Side-chain swaps in a minibinder for an ATP synthase delta/epsilon subunit

The target was the ATP synthase F1 complex delta/epsilon subunit N-terminal domain-containing protein from Eubacteriales.

Target sequence: MLDRLTLTILTADKRFYQGDVKRINITNKEGILEILPNHIPLITTVIPSVTRFVDIEGKEHRLFTSAGIIRVKKGQVDLLCEDSKWVDNQ

Starting binder sequence: DEAEELREQLAAIFLRVYRRRGLEALEAFFGQMRELLEFFGPDEPIDFDNVEVEPGPWDDDGDRKSRIFYAIANAAYREVIEEIRRAQ

Predicted complex (target, then binder):
């Protein structure tokens, strides 16, 4: 059993984030989806939204992510979008 | 009809990359997507008449579902590339 996810967020020209996380919430057109370490494999589109993840220390991070594609497999989450930026610190 | 909706969503994503960052960025973005989908063969035509597409998890024989997702993405990409070429 996996106890964490390896999260990679790519924008069109750079690696925006990489790290181990406890969970991530993404949004597709059907709603919000929570990805935990043992989530079954998934590939789908995401819509522009505020994306949230919790790091291994329990801190929540919030970022805007544009429309894109997410892939989940074997505890690895890859999110590919055109643009992203952090939204937590006003 | 789900395949058409997915194709339209993917085309919109590719167009946005092109409009904001240009053709080289779009080509790189699609290349990264091919790597994520683990598709390494040549581009092949889609037989939409015999495809069923649902967004969602891969199953254990899910290579076919991944290939269908990629085939639709490739069709969307080709449409976007053709649109760009027509715009001169």
């Amino acid at each position: 059993m996996l106890d964490r996810l390896t999260l990679t967020i790519l924008t069109a020209d750079k690696r925006f984030y990489q790290g181990d996380v406890k969970r991530i919430n993404i949004t597709n057109k059907e709603g919000i989806l929570e990805i935990l370490p043992n989530h079954i494999p998934l590939i789908t589109t995401v819509i522009p939204s505020v994306t949230r993840f919790v790091d291994i220390e329990g801190k929540e991070h919030r970022l805007f992510t544009s429309a894109g594609i997410i892939r989940v497999k074997k505890g690895q989450v890859d999110l590919l979008c055109e643009d992203s930026k952090w939204v937590d610190n006003q | 009809d789900e395949a058409e909706e997915l194709r339209e969503q993917l085309a919109a994503i590719f167009l946005r990359v092109y409009r904001r960052r240009g053709l080289e960025a779009l080509e790189a973005f699609f290349g990264q997507m091919r790597e994520l989908l683990e598709f390494f063969g040549p581009d092949e035509p889609i037989d939409f008449d015999n495809v069923e597409v649902e967004p969602g998890p891969w199953d254990d024989d899910g290579d076919r579902k991944s290939r269908i997702f990629y085939a639709i993405a490739n069709a969307a990409y080709r449409e976007v590339i053709e649109e760009i070429r027509r715009a001169q």

All structures and outcomes here are model predictions, and experiments might tell a different story.

The first variant was L36I, in the binder's second helix, where the leucine lay against target R71, D78 and L80 and hydrogen-bonded to R71 through its backbone. The modelled interface improved, making this the best design so far. Isoleucine kept that packing and also reached target L10, while binder S66 gained a hydrogen bond to R71. Branching nearer the backbone probably suited this partly hydrophobic patch of strands.

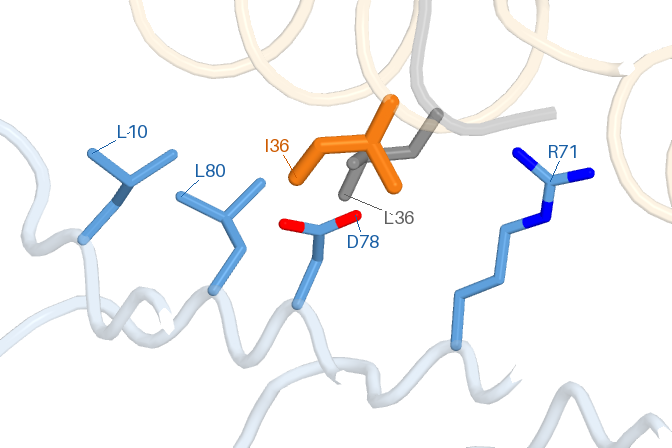
L36I beside target L10, R71, D78 and L80, with the old side chain gray, the new one orange and target residues blue. The close-ups each come from a single predicted structure, whose polar contacts are dashed; the discussion ignores those that don't recur across predictions.

E5M+I36V changed that isoleucine and a first-helix glutamate that formed a salt bridge with target K29. The pair was predicted to be harmful. Methionine found no lasting partner, and valine held R71 and D78 but lost target L10 and L80. Valine may be too short for the patch, though the missing salt bridge could also have mattered.

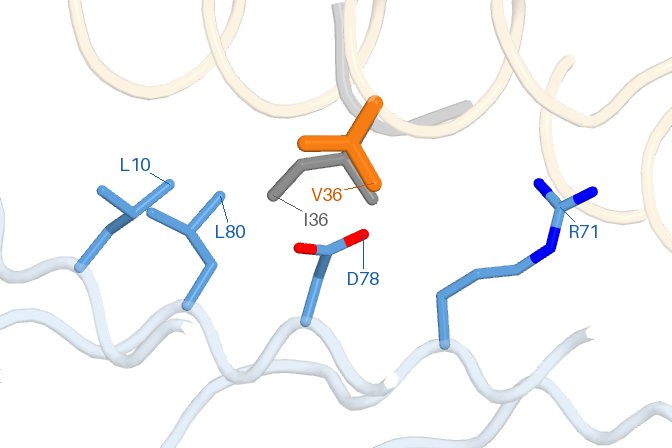
I36V with target L10, R71, D78 and L80.

F39W replaced a binder loop phenylalanine that only grazed target R71 and Q76. The modelled interface was about as good as before, and the swap was not kept. Tryptophan settled against R71, but binder I36 lost target L10, so one contact may have offset the other.

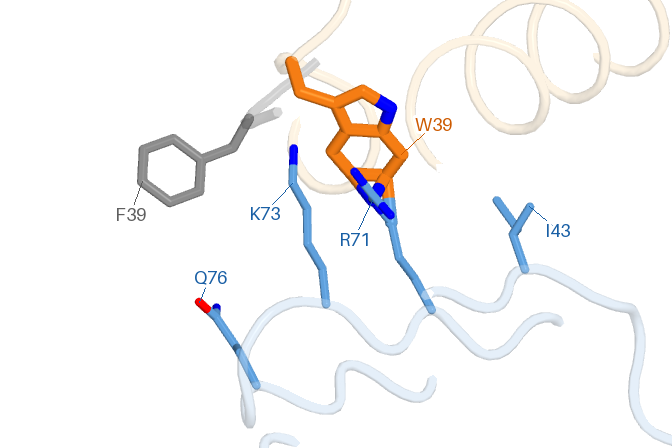
F39W near target I43, R71, K73 and Q76.

Q9E+R16N altered the first helix, where Q9 hydrogen-bonded to target T45 and R16 made a salt bridge with target E82. Together they were predicted to be helpful, and joined L36I in the best design so far. E9 kept the hydrogen bond and added packing on T45, N16 hardly reached E82, and binder E38 picked up a salt bridge to target K73. R16 was perhaps dispensable because binder R20 and R21 already paired with E82, but neither swap can be credited alone.

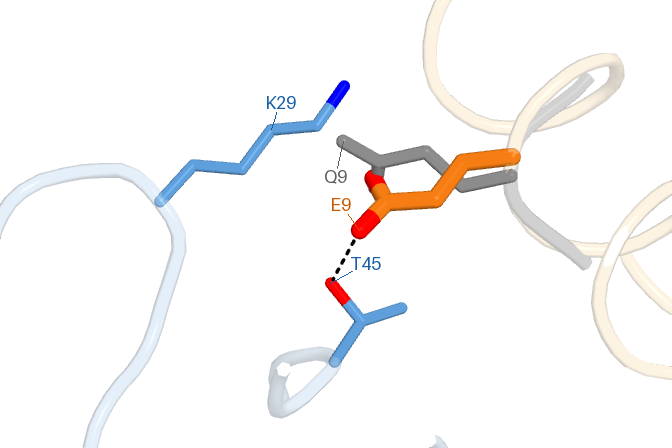
Q9E with target K29 and T45.

In E5R+S66D, neither the first-helix glutamate nor the third-helix serine had a steady target contact at this stage. The combination was predicted to be harmless, but offered no gain and was left behind. R5 stayed unengaged, while D66 formed salt bridges with target R71 and K73. Binder R21 and E38, however, lost theirs to target D13 and K73, which suggests an exchange of charge pairs with little net benefit.

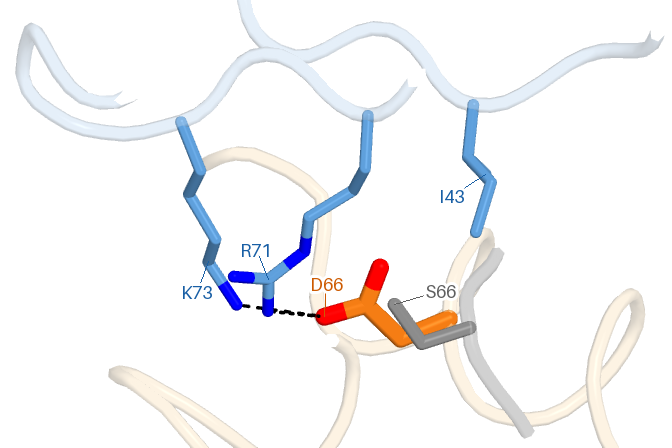
S66D beside target I43, R71 and K73.

R67F took a third-helix arginine with no regular partner on the target and made it aromatic. The modelled interface neither improved nor deteriorated. Phenylalanine found no partner either, presumably because this position lies outside the contact surface.

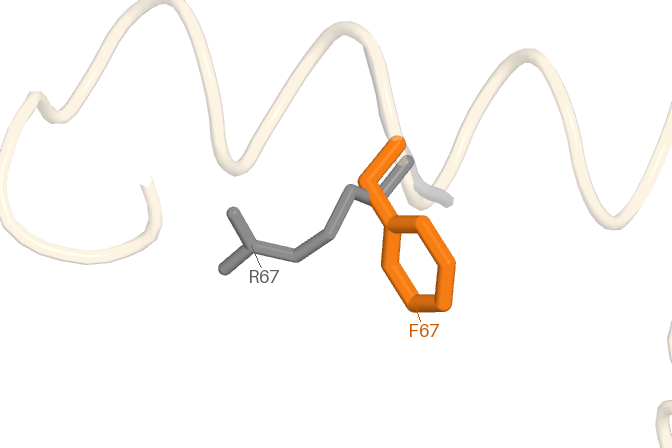
R67F, with no target residue near enough to draw.

Binder R20, in the first helix, leaned on target E82 and formed a salt bridge with it. Swapping it in R20H was predicted to be harmless, though arginine stayed in the design. Histidine still packed on E82 and hydrogen-bonded to it, so a polar partner seemed sufficient here.

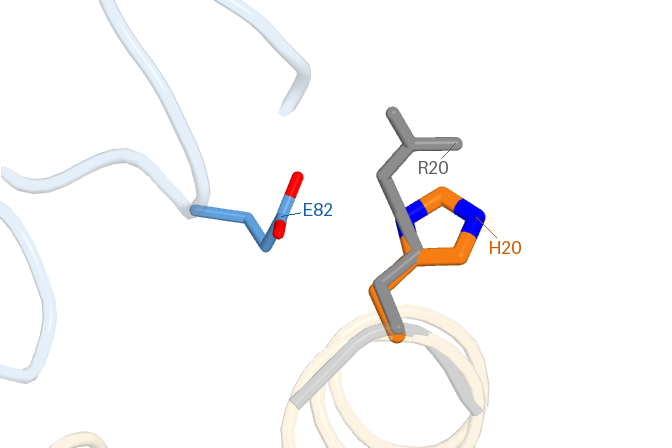
R20H next to target E82.

V17H+D63F changed a first-helix valine resting on target E82 and a third-helix aspartate paired with target K73. The modelled interface deteriorated sharply. H17 still touched E82, but F63 merely brushed K73, and binder F29 and M33 lost their contacts with target A12 and L80, respectively. Histidine may have crowded the neighbouring hydrophobic packing, or the lost charge pair may have been costly; the two cannot be separated.

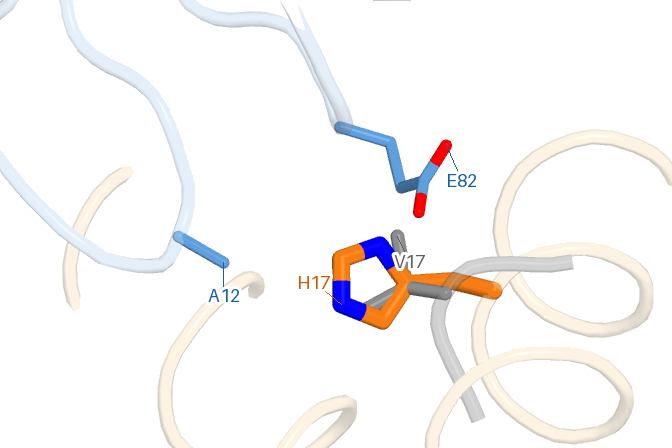
V17H with target A12 and E82.

Next came L10F+G62L. Binder L10, in the first helix, packed on target T45, and G62, in the third, was barely in reach of target P41. This variant was predicted to be harmful. F10 added target I69, and L62 spread over target P41, L42, I43 and K73, while binder I36 lost target L10. The added bulk may have disturbed the existing fit even as it made new contacts.

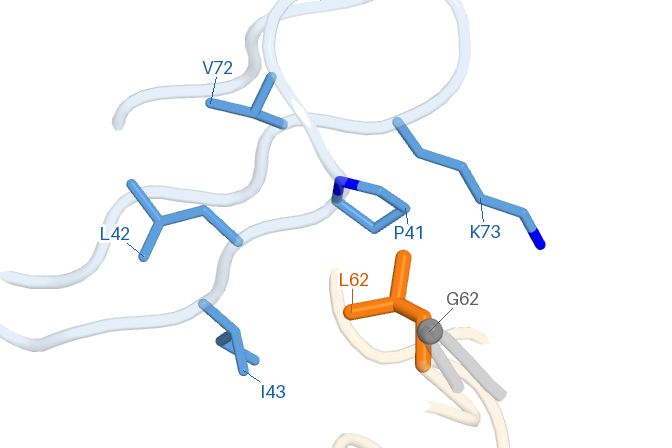
G62L beside target P41, L42, I43, V72 and K73.

R64Y+N74E involved two third-helix residues that made no sustained contact with the target. It left the modelled interface essentially level and was not adopted. Neither new side chain engaged the target, which probably explains the tolerance, and a new salt bridge from binder D63 to target R71 brought no evident benefit.

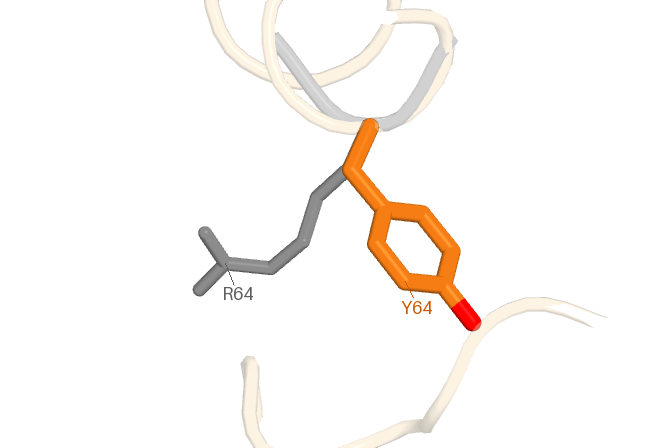
R64Y, with no target residue close enough to show.

L10F was then made by itself, again replacing the binder leucine on target T45. The modelled interface deteriorated. The ring touched T45 and I69, and binder R21 and K65 gained packing on target A12 and I43, so the contacts do not explain the decline. Possibly a rigid ring fits here less comfortably than leucine. This swap could also account for the result of L10F+G62L.

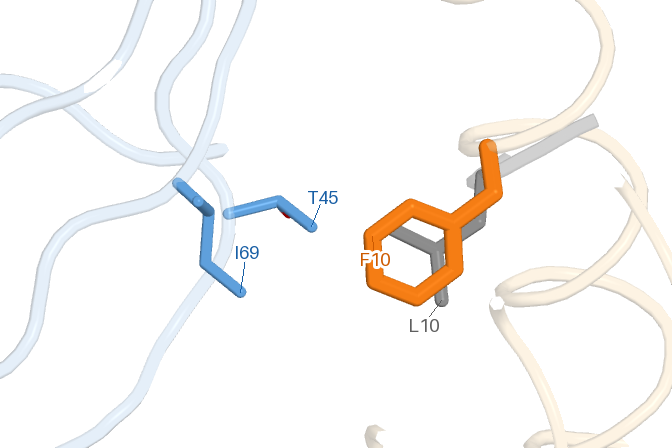
L10F with target T45 and I69.

L10Y+E38Q combined a change to the same leucine on T45 with one to the binder loop glutamate that paired with target K73. The predicted effect was very harmful. Tyrosine lay on target I69 instead of T45, and Q38 had no stable contact. Although binder N16 engaged target E82, binder E9, I13 and R20 lost packing on target T45, G68 and E82, respectively. The larger ring may have unseated the first helix, with the lost charge perhaps adding to the cost.

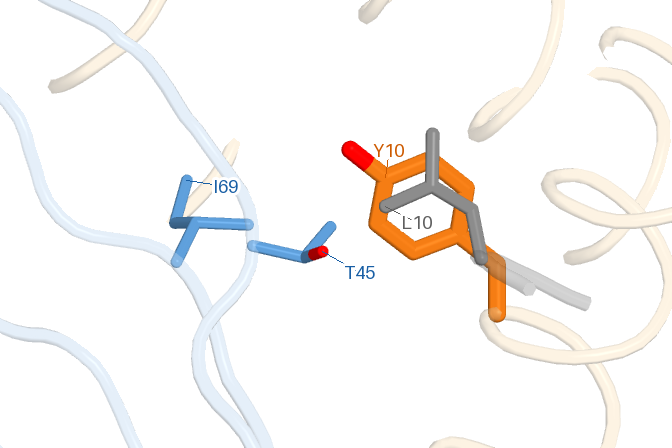
L10Y near target T45 and I69.

A25L+G62F enlarged two small binder residues: A25, in the second helix, just grazed target A12, as G62 did target P41. The pair was predicted to be harmless, no more, and was set aside. L25 packed on A12, and F62 covered target P41, L42, I43, R71 and K73, while binder E38 traded its K73 salt bridge for packing on R71. These margins apparently had room for bulk without rewarding it.

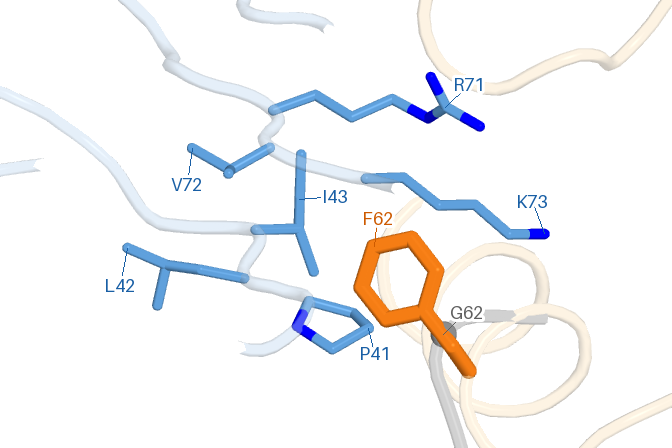
G62F beside target P41, L42, I43, R71, V72 and K73.

With W58F, the swap fell on a binder loop tryptophan that had no consistent target contact. The modelled interface was much the same. Phenylalanine also stayed clear of the target, so ring size here probably mattered little to it.

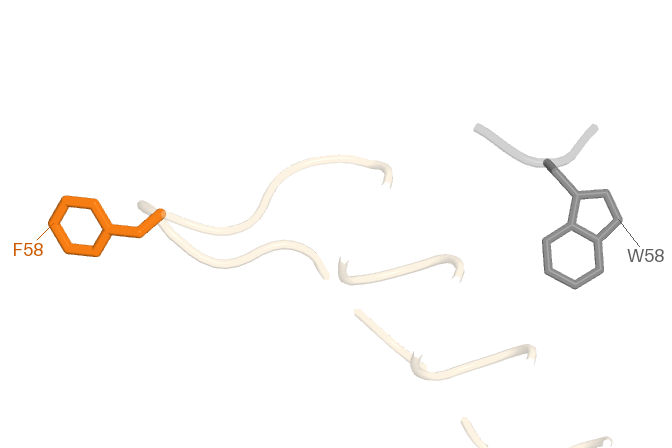
W58F, with the old binder laid onto the new pose and no target residue near enough to draw.

E27R+F69T changed a second-helix glutamate without target contacts and a third-helix phenylalanine lying across target I43, T44 and I69. The combination was predicted to be harmful. R27 remained out of contact, T69 reached only I43, and binder E9 lost its packing on target T45. Uncovering that largely hydrophobic surface is the likelier cause, although F69T was not tried alone.

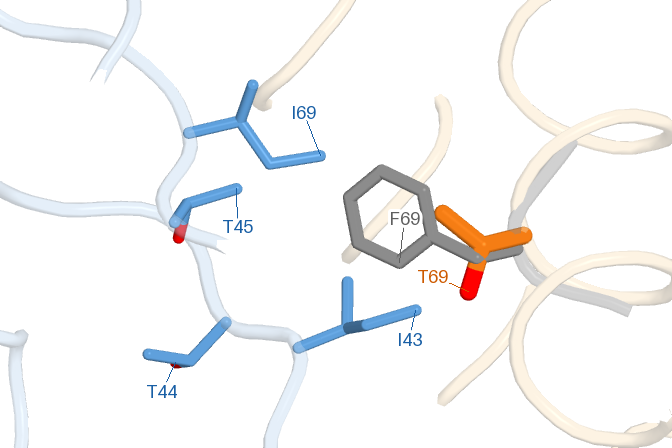
F69T with target I43, T44, T45 and I69.

L10F+E38G returned to the binder leucine on target T45 and the glutamate paired with target K73. The modelled interface deteriorated severely, more than with L10F alone. F10 stayed on T45, glycine scarcely touched target R71, and binder F69 lost target I69; binder D63 gained a salt bridge to R71. Removing E38 therefore seemed costly in this setting, perhaps through lost charge or a more flexible loop.

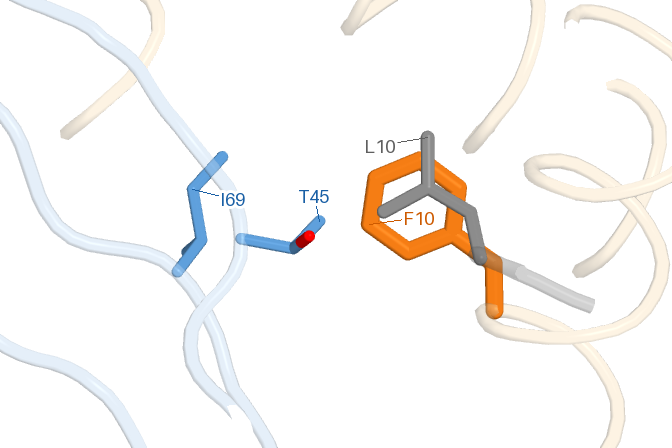
L10F beside target T45 and I69.

The best design overall carried Q9E+R16N+L36I. Its modelled interface was greatly improved over the starting one and was predicted with confidence.

Final binder sequence: DEAEELREELAAIFLNVYRRRGLEALEAFFGQMREILEFFGPDEPIDFDNVEVEPGPWDDDGDRKSRIFYAIANAAYREVIEEIRRAQ

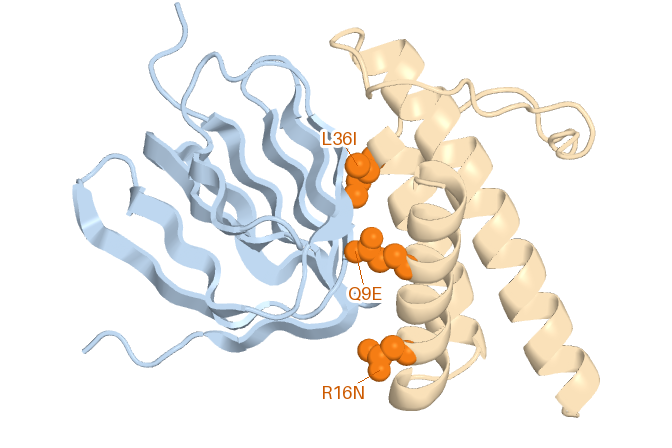
The final complex, with the target pale blue, the binder pale orange and side chains that differ from the start as orange spheres.

For this target, the predictions favor well-fitted hydrophobic side chains over its strands. Isoleucine suited binder position 36, against target L10, R71, D78 and L80. Leucine did better than aromatics at position 10, on target T45, and a large hydrophobe appeared useful at 69, over target I43, T44 and I69. Binder I13, F29, M33 and L37 completed this surface, though they were never varied.

Around that surface, the predictions favor matched polar partners. These were binder E9 on target T45, introduced together with N16; arginine or histidine at 20 for target E82; the unvaried R21 for target D13, E82 and D83; and the acidic E38 and D63 near target K73. The E38 side chain may matter beyond its salt bridge, which some variants lost without penalty.

The clearest thing to avoid is an aromatic at binder position 10. Shrinking 36 or 69, replacing 38, and the V17H+D63F pair also look unfavorable, though all of that evidence came from paired swaps. Extra bulk at the margins and swaps away from the interface brought no predicted gain.